Design review of a minibinder against a turtle SCAN box protein

The target was a SCAN box domain-containing protein from Testudines, the turtles, possibly a single domain of it. Its site was a mostly helical surface mixing aromatic, aliphatic and charged side chains, which a 65-residue minibinder met with its second and third helices. The structures and binding effects described here were computed predictions, and none was measured.

Target sequence: METDKVLKWLLESQQQQAAQQQQQYTQLLQQLMAYRNLDPRDALIYLEVKKAVLDQTGISPETYRQRLRRSRFPAGARPRAVAQRIREDCWRWLEPDQKTGGQVAEEVALEQFIQVLPPGGKDWVQRHRPKTLAEAVTLTEDYMSAERPGTPARGGRPPLEEGHGG

Starting binder sequence: PTVLEILRRLLREVRRSKRVSHRQVMIFAAAHRDVRQQPHSKRDKREAYRLMLQIIEVMDERMRQ

Predicted structure:
């Protein structure tokens, strides 16, 4: 019996859970600090209601990803308010309290890979909703083998973004 | 007053306010509790949650300033 391996596994599992709990506590503190215009007891009540509403509405991490991508700095906005909105959208998109740092990095890499694809490939890959970078790469290769030659084989040619000489 | 009327009034009030008050938080919490605990049509629940999302957007903005 490999007691040392089991003990190491148990310790690592406990350490990972403790780190996740610490992240959740830190996030709550940051939210409370952002809500300093409200008594802390009222802020906690609001945050619990907000969490319940967001969980019940079926607003997915994908909604927050899209909001983050479309975000701009509003005229006259306070930088702290913009930063806190962006932070909240990141946390609702990535849900880092439920993941390791490596898992979060994978999700960011997947998003960036999809964003740099040409529009036709991006749309095709996004419609398949890949969960990993490897899946997205496979989907891209499939798309490119069918469409990549740059010469439409059929009469319905999609518009392409091209450099124009004038 | 119906919970939808309460939520619509709350949304208008927070849009006019520069700060979120204790009363506004309590009304929001009570309205959410009513939506969850009392019988409401699917249409009314959907509208109630739509209003609550808008209230969250405004309240977040006020509390972060």
């Amino acid at each position: 019996m490999e007691t040392d391996k089991v003990l190491k596994w148990l310790l690592e599992s406990q350490q990972q859970q403790a780190a996740q709990q610490q992240q959740q506590y830190t996030q709550l503190l940051q939210q409370l600090m952002a809500y300093r215009n409200l008594d802390p007891r009222d802020a906690l009540i609001y945050l619990e209601v907000k969490k319940a509403v967001l969980d019940q509405t079926g607003i997915s991490p994908e909604t927050y990803r899209q909001r983050l991508r479309r975000s701009r700095f509003p005229a006259g906005a306070r930088p702290r308010a913009v930063a806190q909105r962006i932070r909240e959208d990141c946390w609702r998109w990535l849900e880092p309290d439920q993941k390791t740092g490596g898992q979060v990095a994978e999700e960011v890499a997947l998003e960036q890979f999809i964003q740099v694809l040409p529009p036709g490939g991006k749309d095709w890959v996004q419609r398949h909703r890949p969960k990993t970078l490897a899946e997205a790469v496979t989907l891209t290769e499939d798309y490119m083998s069918a469409e990549r030659p740059g010469t439409p084989a059929r009469g319905g040619r999609p518009p392409l973004e091209e450099g124009h000489g004038g | 007053p119906t919970v939808l009327e309460i939520l619509r009034r709350l949304l208008r009030e927070v849009r006019r306010s520069k700060r979120v008050s204790h009363r506004q938080v309590m009304i929001f919490a009570a309205a959410h509790r009513d939506v969850r605990q009392q019988p409401h049509s699917k249409r009314d629940k959907r509208e109630a949650y739509r209003l609550m999302l808008q209230i969250i957007e405004v309240m977040d903005e006020r509390m972060r300033q």

The first step put glutamate in place of both Tyr49 and Asp60 in the binder's third helix. Due to these edits, the predicted interaction was reinforced. Glu60 kept aspartate's hydrogen bonds to target Tyr35 and Tyr46 and its salt bridge with Lys50, while its longer chain also packed against those residues. That may have outweighed position 49 giving up target Val53 and Gln56. This design became the current lead.

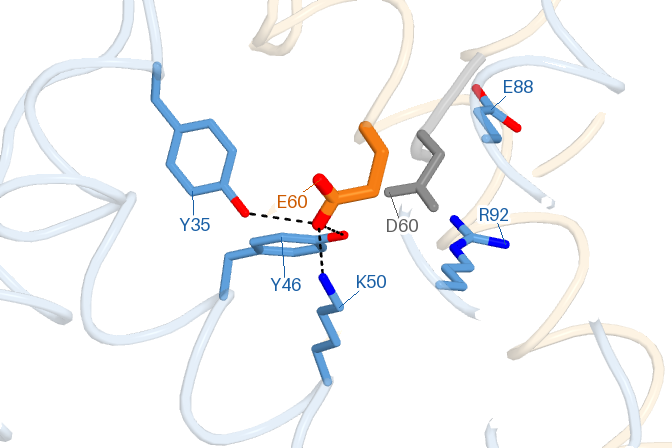
Glutamate in place of Asp60 near target Tyr35, Tyr46 and Lys50, with the old side chain gray, the new one orange and target residues blue. In every panel, a dashed line is a polar contact in that particular model; the description keeps to bonds found in a majority of the models.

With leucine in place of Ile56 and glutamine in place of Met63, binding would probably be compromised. Leu56 traded target Val53 for Tyr46 and Leu54. Gln63 lost methionine's contact with target Tyr46 and its backbone hydrogen bond to Arg36, and a polar amide may have suited that hydrophobic patch poorly.

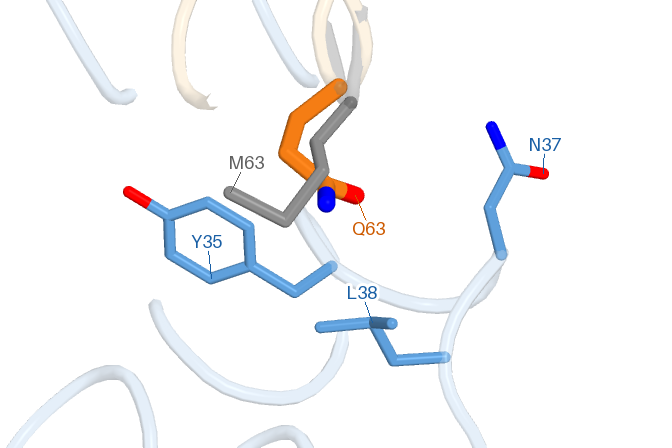
Glutamine in place of Met63 near target Tyr35, Asn37 and Leu38, with the old binder laid onto the new pose.

Arginine in place of Val25 and histidine in place of Glu61 produced far looser predicted binding than the current lead. The binder could not be placed with confidence. Val25 had nestled among target Leu38, Asp42, Ile45 and Tyr46, probably too confined a space for arginine, whereas Glu61 had made no lasting contact.

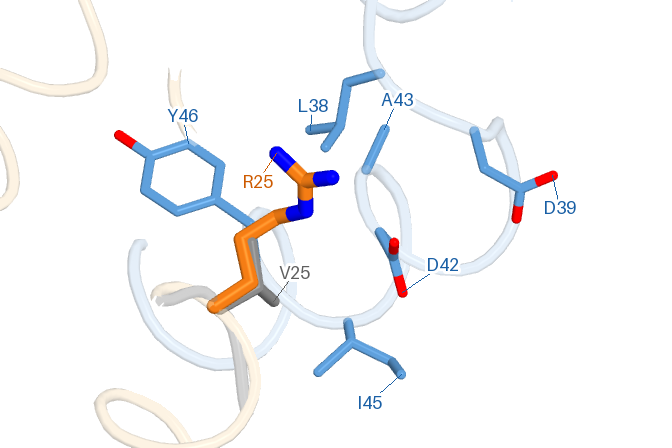
Arginine in place of Val25, laid onto the earlier pose near target Leu38, Asp42, Ile45 and Tyr46.

The binder next received arginine in place of Lys45 and glutamate in place of Arg64. What followed was an enhancement of predicted binding. Position 45 stayed clear of the target. Arg64 had rested on target Tyr35, while Glu64 lay against Ala81, formed a salt bridge with Arg85 and bonded backbone to backbone with Arg78. The charge pairing plausibly helped, and both edits entered the current lead.

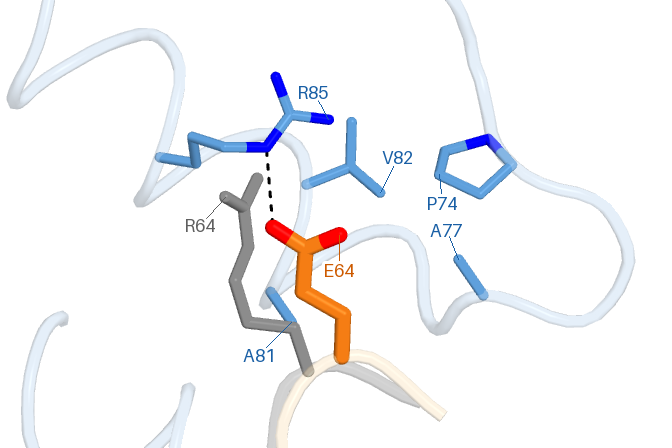
Glutamate in place of Arg64 near target Ala81 and Arg85, with the old binder laid onto the new pose.

The model suggested that methionine in place of Arg36, tyrosine in place of Leu53, leucine in place of Met63 and arginine in place of Glu64 together enhanced recognition. Tyr53 left target Val53 and Thr57, kept Ile59, reached Leu54 and hydrogen-bonded to Arg67. Leu63 preserved the packing on target Tyr35, Leu38 and Tyr46 and regained the backbone bond to Arg36. The restored Arg64 paired with target Glu88, though close to the positive Lys50 and Arg85, and Met36 only grazed Gln56. No single edit could be credited, and all were carried into the current lead.

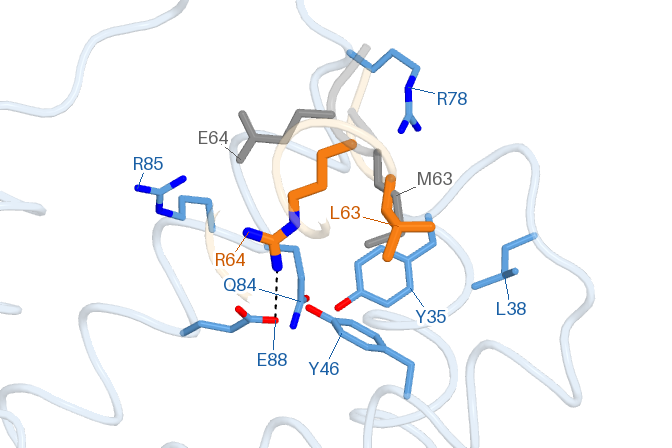
Arginine in place of Glu64 and leucine in place of Met63, near target Tyr35, Leu38, Tyr46, Arg85 and Glu88.

Another step examined phenylalanine in place of Met52, proline in place of Ile56, isoleucine in place of Met59 and serine in place of Arg64. The predicted call was greatly reduced binding. Phe52 and Ile59 kept their partners, but Pro56 lost target Val53, and Ser64 lost arginine's packing and its salt bridge with target Glu88. Proline, lacking a backbone NH, may also have disturbed the helix.

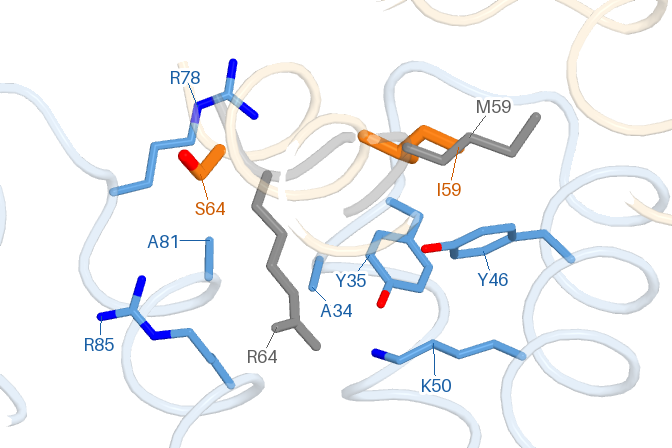
Serine in place of Arg64 and isoleucine in place of Met59, near target Tyr35, Tyr46, Arg78 and Arg85.

Due to alanine in place of both Arg43 and Leu63, tyrosine in place of Glu49 and aspartate in place of Glu60, the modelled interaction was undermined. Position 43 made no lasting contact, and Tyr49 regained target Val53. Asp60 kept its polar bonds but stopped packing on target Tyr35, and Ala63 fell short of Tyr46. Thinner coverage of those rings was a plausible cause.

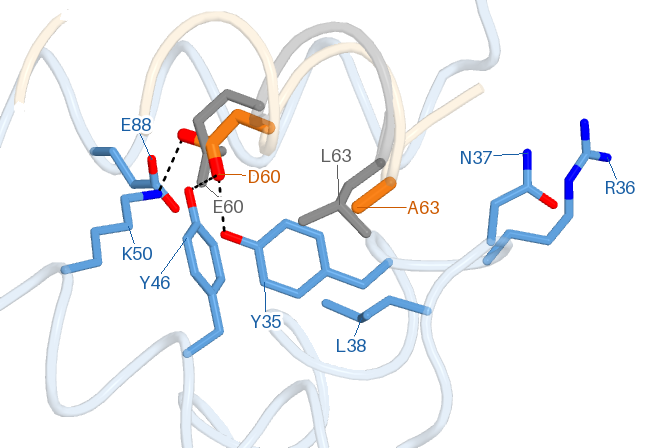
Aspartate in place of Glu60 and alanine in place of Leu63, near target Tyr35, Leu38, Tyr46 and Lys50.

With tyrosine in place of His22, leucine in place of Met36 and tryptophan in place of both Leu63 and Arg64, binding would probably be severely compromised. No reliable pose emerged. His22 had hydrogen-bonded to target Asp42, and Arg64 had paired with Glu88. Replacing them, or crowding neighboring tryptophans against target Tyr35, could have been responsible.

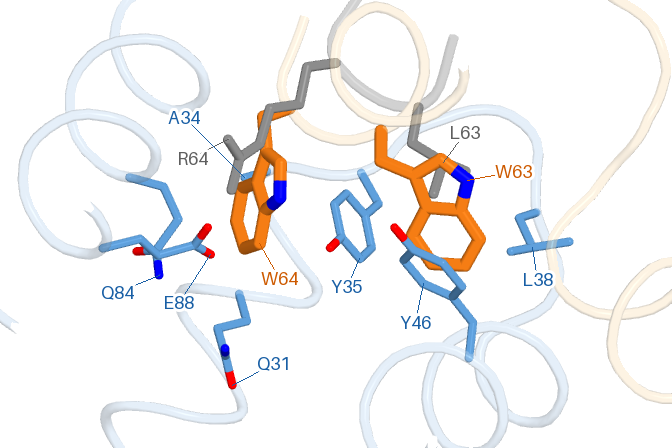
Tryptophan in place of Arg64 and Leu63, laid onto the earlier pose near target Tyr35, Leu38, Tyr46 and Glu88.

Compared with the current lead, tyrosine in place of Glu60 and glutamine in place of Arg64 gave much looser predicted binding. The docking became uncertain. Both edits removed charges, which had paired with target Lys50 and Glu88 respectively, and the new ring may not have fitted beside the target's tyrosines.

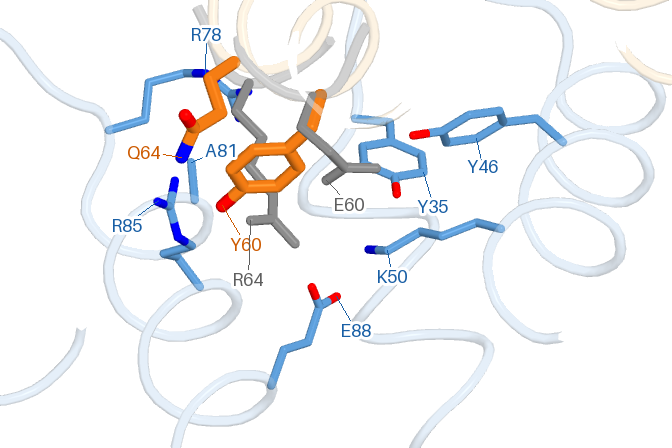
Tyrosine in place of Glu60 and glutamine in place of Arg64, laid onto the earlier pose near target Tyr35, Tyr46, Lys50 and Glu88.

The binder was then changed by methionine in place of Ile56 and tyrosine in place of Glu60. Severe impairment of predicted binding followed, again without a dependable pose. Ile56 had packed on target Lys50 and Val53, but the recurrence with Arg64 intact pointed toward position 60, where tyrosine could not reproduce the carboxylate's network.

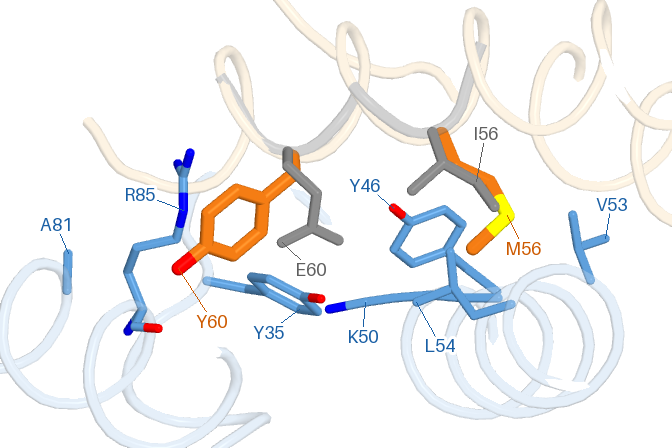
Tyrosine in place of Glu60 and methionine in place of Ile56, laid onto the earlier pose near target Tyr35, Tyr46, Lys50 and Val53.

The model suggested that methionine in place of Phe28 and serine in place of Leu63 hindered recognition. Met28 kept target Val49 and Ser63 kept Tyr35 and Leu38, but both lost Tyr46. An added backbone bond from Ser63 to target Asn37 apparently did not make up for it.

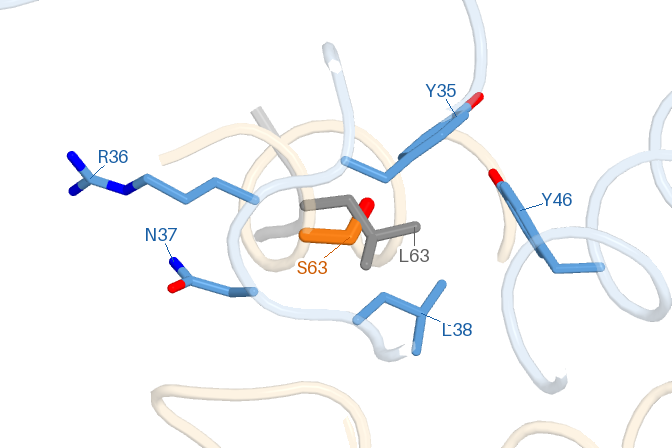
Serine in place of Leu63 near target Tyr35, Asn37, Leu38 and Tyr46.

The next step looked at leucine in place of His32, tyrosine in place of Glu49, aspartate in place of Glu60 and methionine in place of Leu63. The prediction was sharply reduced binding. Leu32 and Met63 retained their predecessors' contacts, and Tyr49 gained packing on target Val53 and Gln56. Asp60 kept its polar bonds but no longer packed on target Tyr35 or Lys50. These modest shifts did not explain so large a drop.

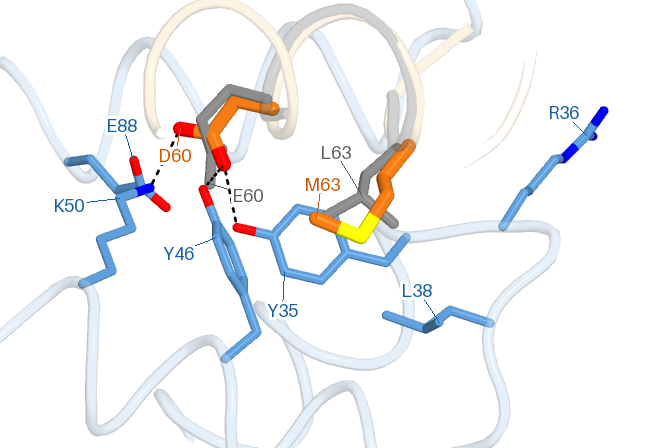
Methionine in place of Leu63 and aspartate in place of Glu60, near target Tyr35, Leu38, Tyr46 and Lys50.

Leucine in place of Phe28 and valine in place of Ile56 left the predicted interaction essentially undisturbed. Leu28 still touched target Tyr46 and Val49, and Val56 still touched Lys50 and Val53, so smaller hydrophobic side chains seemed sufficient. The edits were not carried forward.

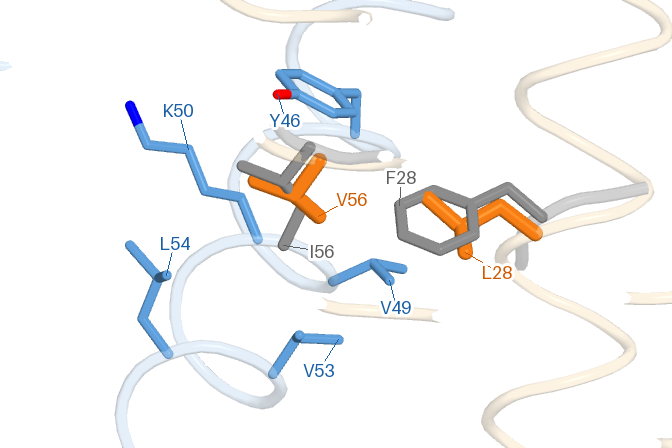
Valine in place of Ile56 and leucine in place of Phe28, near target Tyr46, Val49, Lys50 and Val53.

If leucine were put in place of Val25 and tyrosine in place of Met52, binding would probably be badly compromised. The model found no convincing placement. Leucine branches farther from the backbone than valine and may have fitted poorly between target Leu38, Ile45 and Tyr46, although losing Met52, which had lain on target Val53, could equally have mattered.

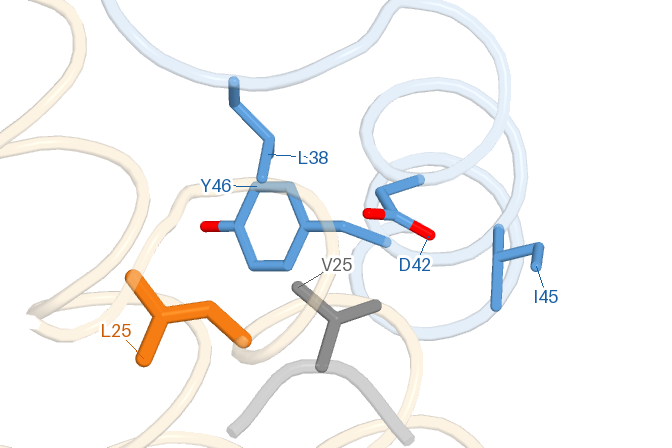
Leucine in place of Val25, laid onto the earlier pose near target Leu38, Asp42, Ile45 and Tyr46.

Isoleucine in place of Val25 and tyrosine in place of Met36 produced predicted binding roughly equivalent to the current lead's. Ile25, beta-branched like valine, kept all of valine's contacts. Tyr36 packed on and hydrogen-bonded to target Gln56, which methionine had only brushed, yet the pair brought no net gain and was not retained.

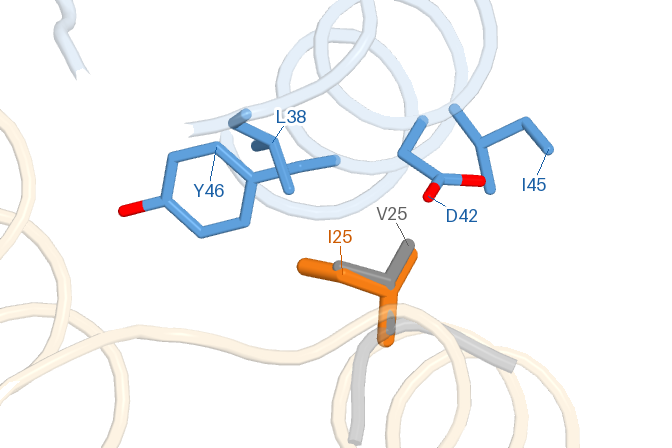
Isoleucine in place of Val25 near target Leu38, Asp42, Ile45 and Tyr46.

The binder was changed by leucine in place of Met52 and arginine in place of Met59. A large impairment of predicted binding followed. The new residues still touched target Val53 and Tyr46 respectively, and binder Glu57 gained salt bridges with target Arg67 and Arg85. However, binder Val25 slipped off target Leu38 and Tyr46, suggesting that the hydrophobic center had been unsettled, perhaps by the added charge.

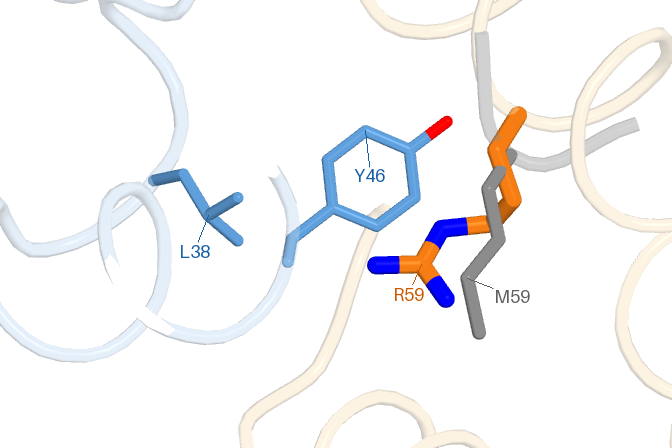
Arginine in place of Met59 near target Leu38 and Tyr46.

The best design came from the fifth step and was predicted to bind far better than the start, with a confidently modelled interface. It differed from the start by Met36, Arg45, Glu49, Tyr53, Glu60 and Leu63.

Final binder sequence: PTVLEILRRLLREVRRSKRVSHRQVMIFAAAHRDVMQQPHSKRDRREAERLMYQIIEVMEERLRQ

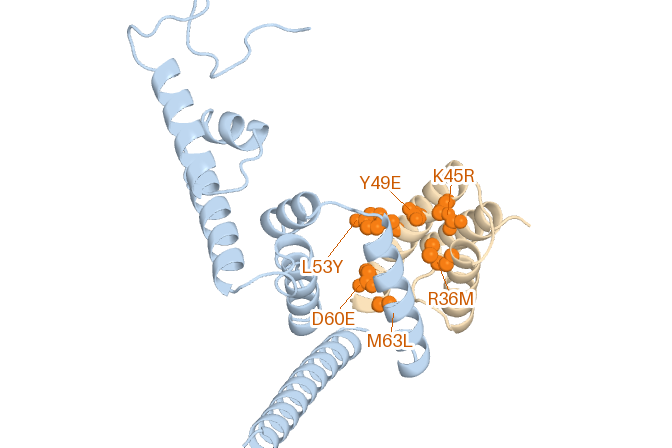
The final complex, with the target pale blue, the binder pale orange and side chains that differ from the start as orange spheres.

The predictions favored close coverage of target Tyr35, Leu38 and Tyr46, though edits always came in groups and each preference remained an inference. On the binder, that meant valine or isoleucine at 25, phenylalanine or leucine at 28, and leucine at 63, where methionine made similar contacts. Glutamate at 60 supplied both packing and polar bonds to the target's tyrosines and Lys50. Isoleucine or valine at 56 and the methionines at 52 and 59 completed the contact with target Val53 and Tyr46. Toward the edges, the favored design had His22 against target Asp42, Tyr53 against Arg67, and a charged residue at 64, where arginine could pair with Glu88 or glutamate with Arg85. The predictions argued against arginine or leucine at 25, proline at 56, arginine at 59, tyrosine at 60, and small, polar or very bulky side chains at 63.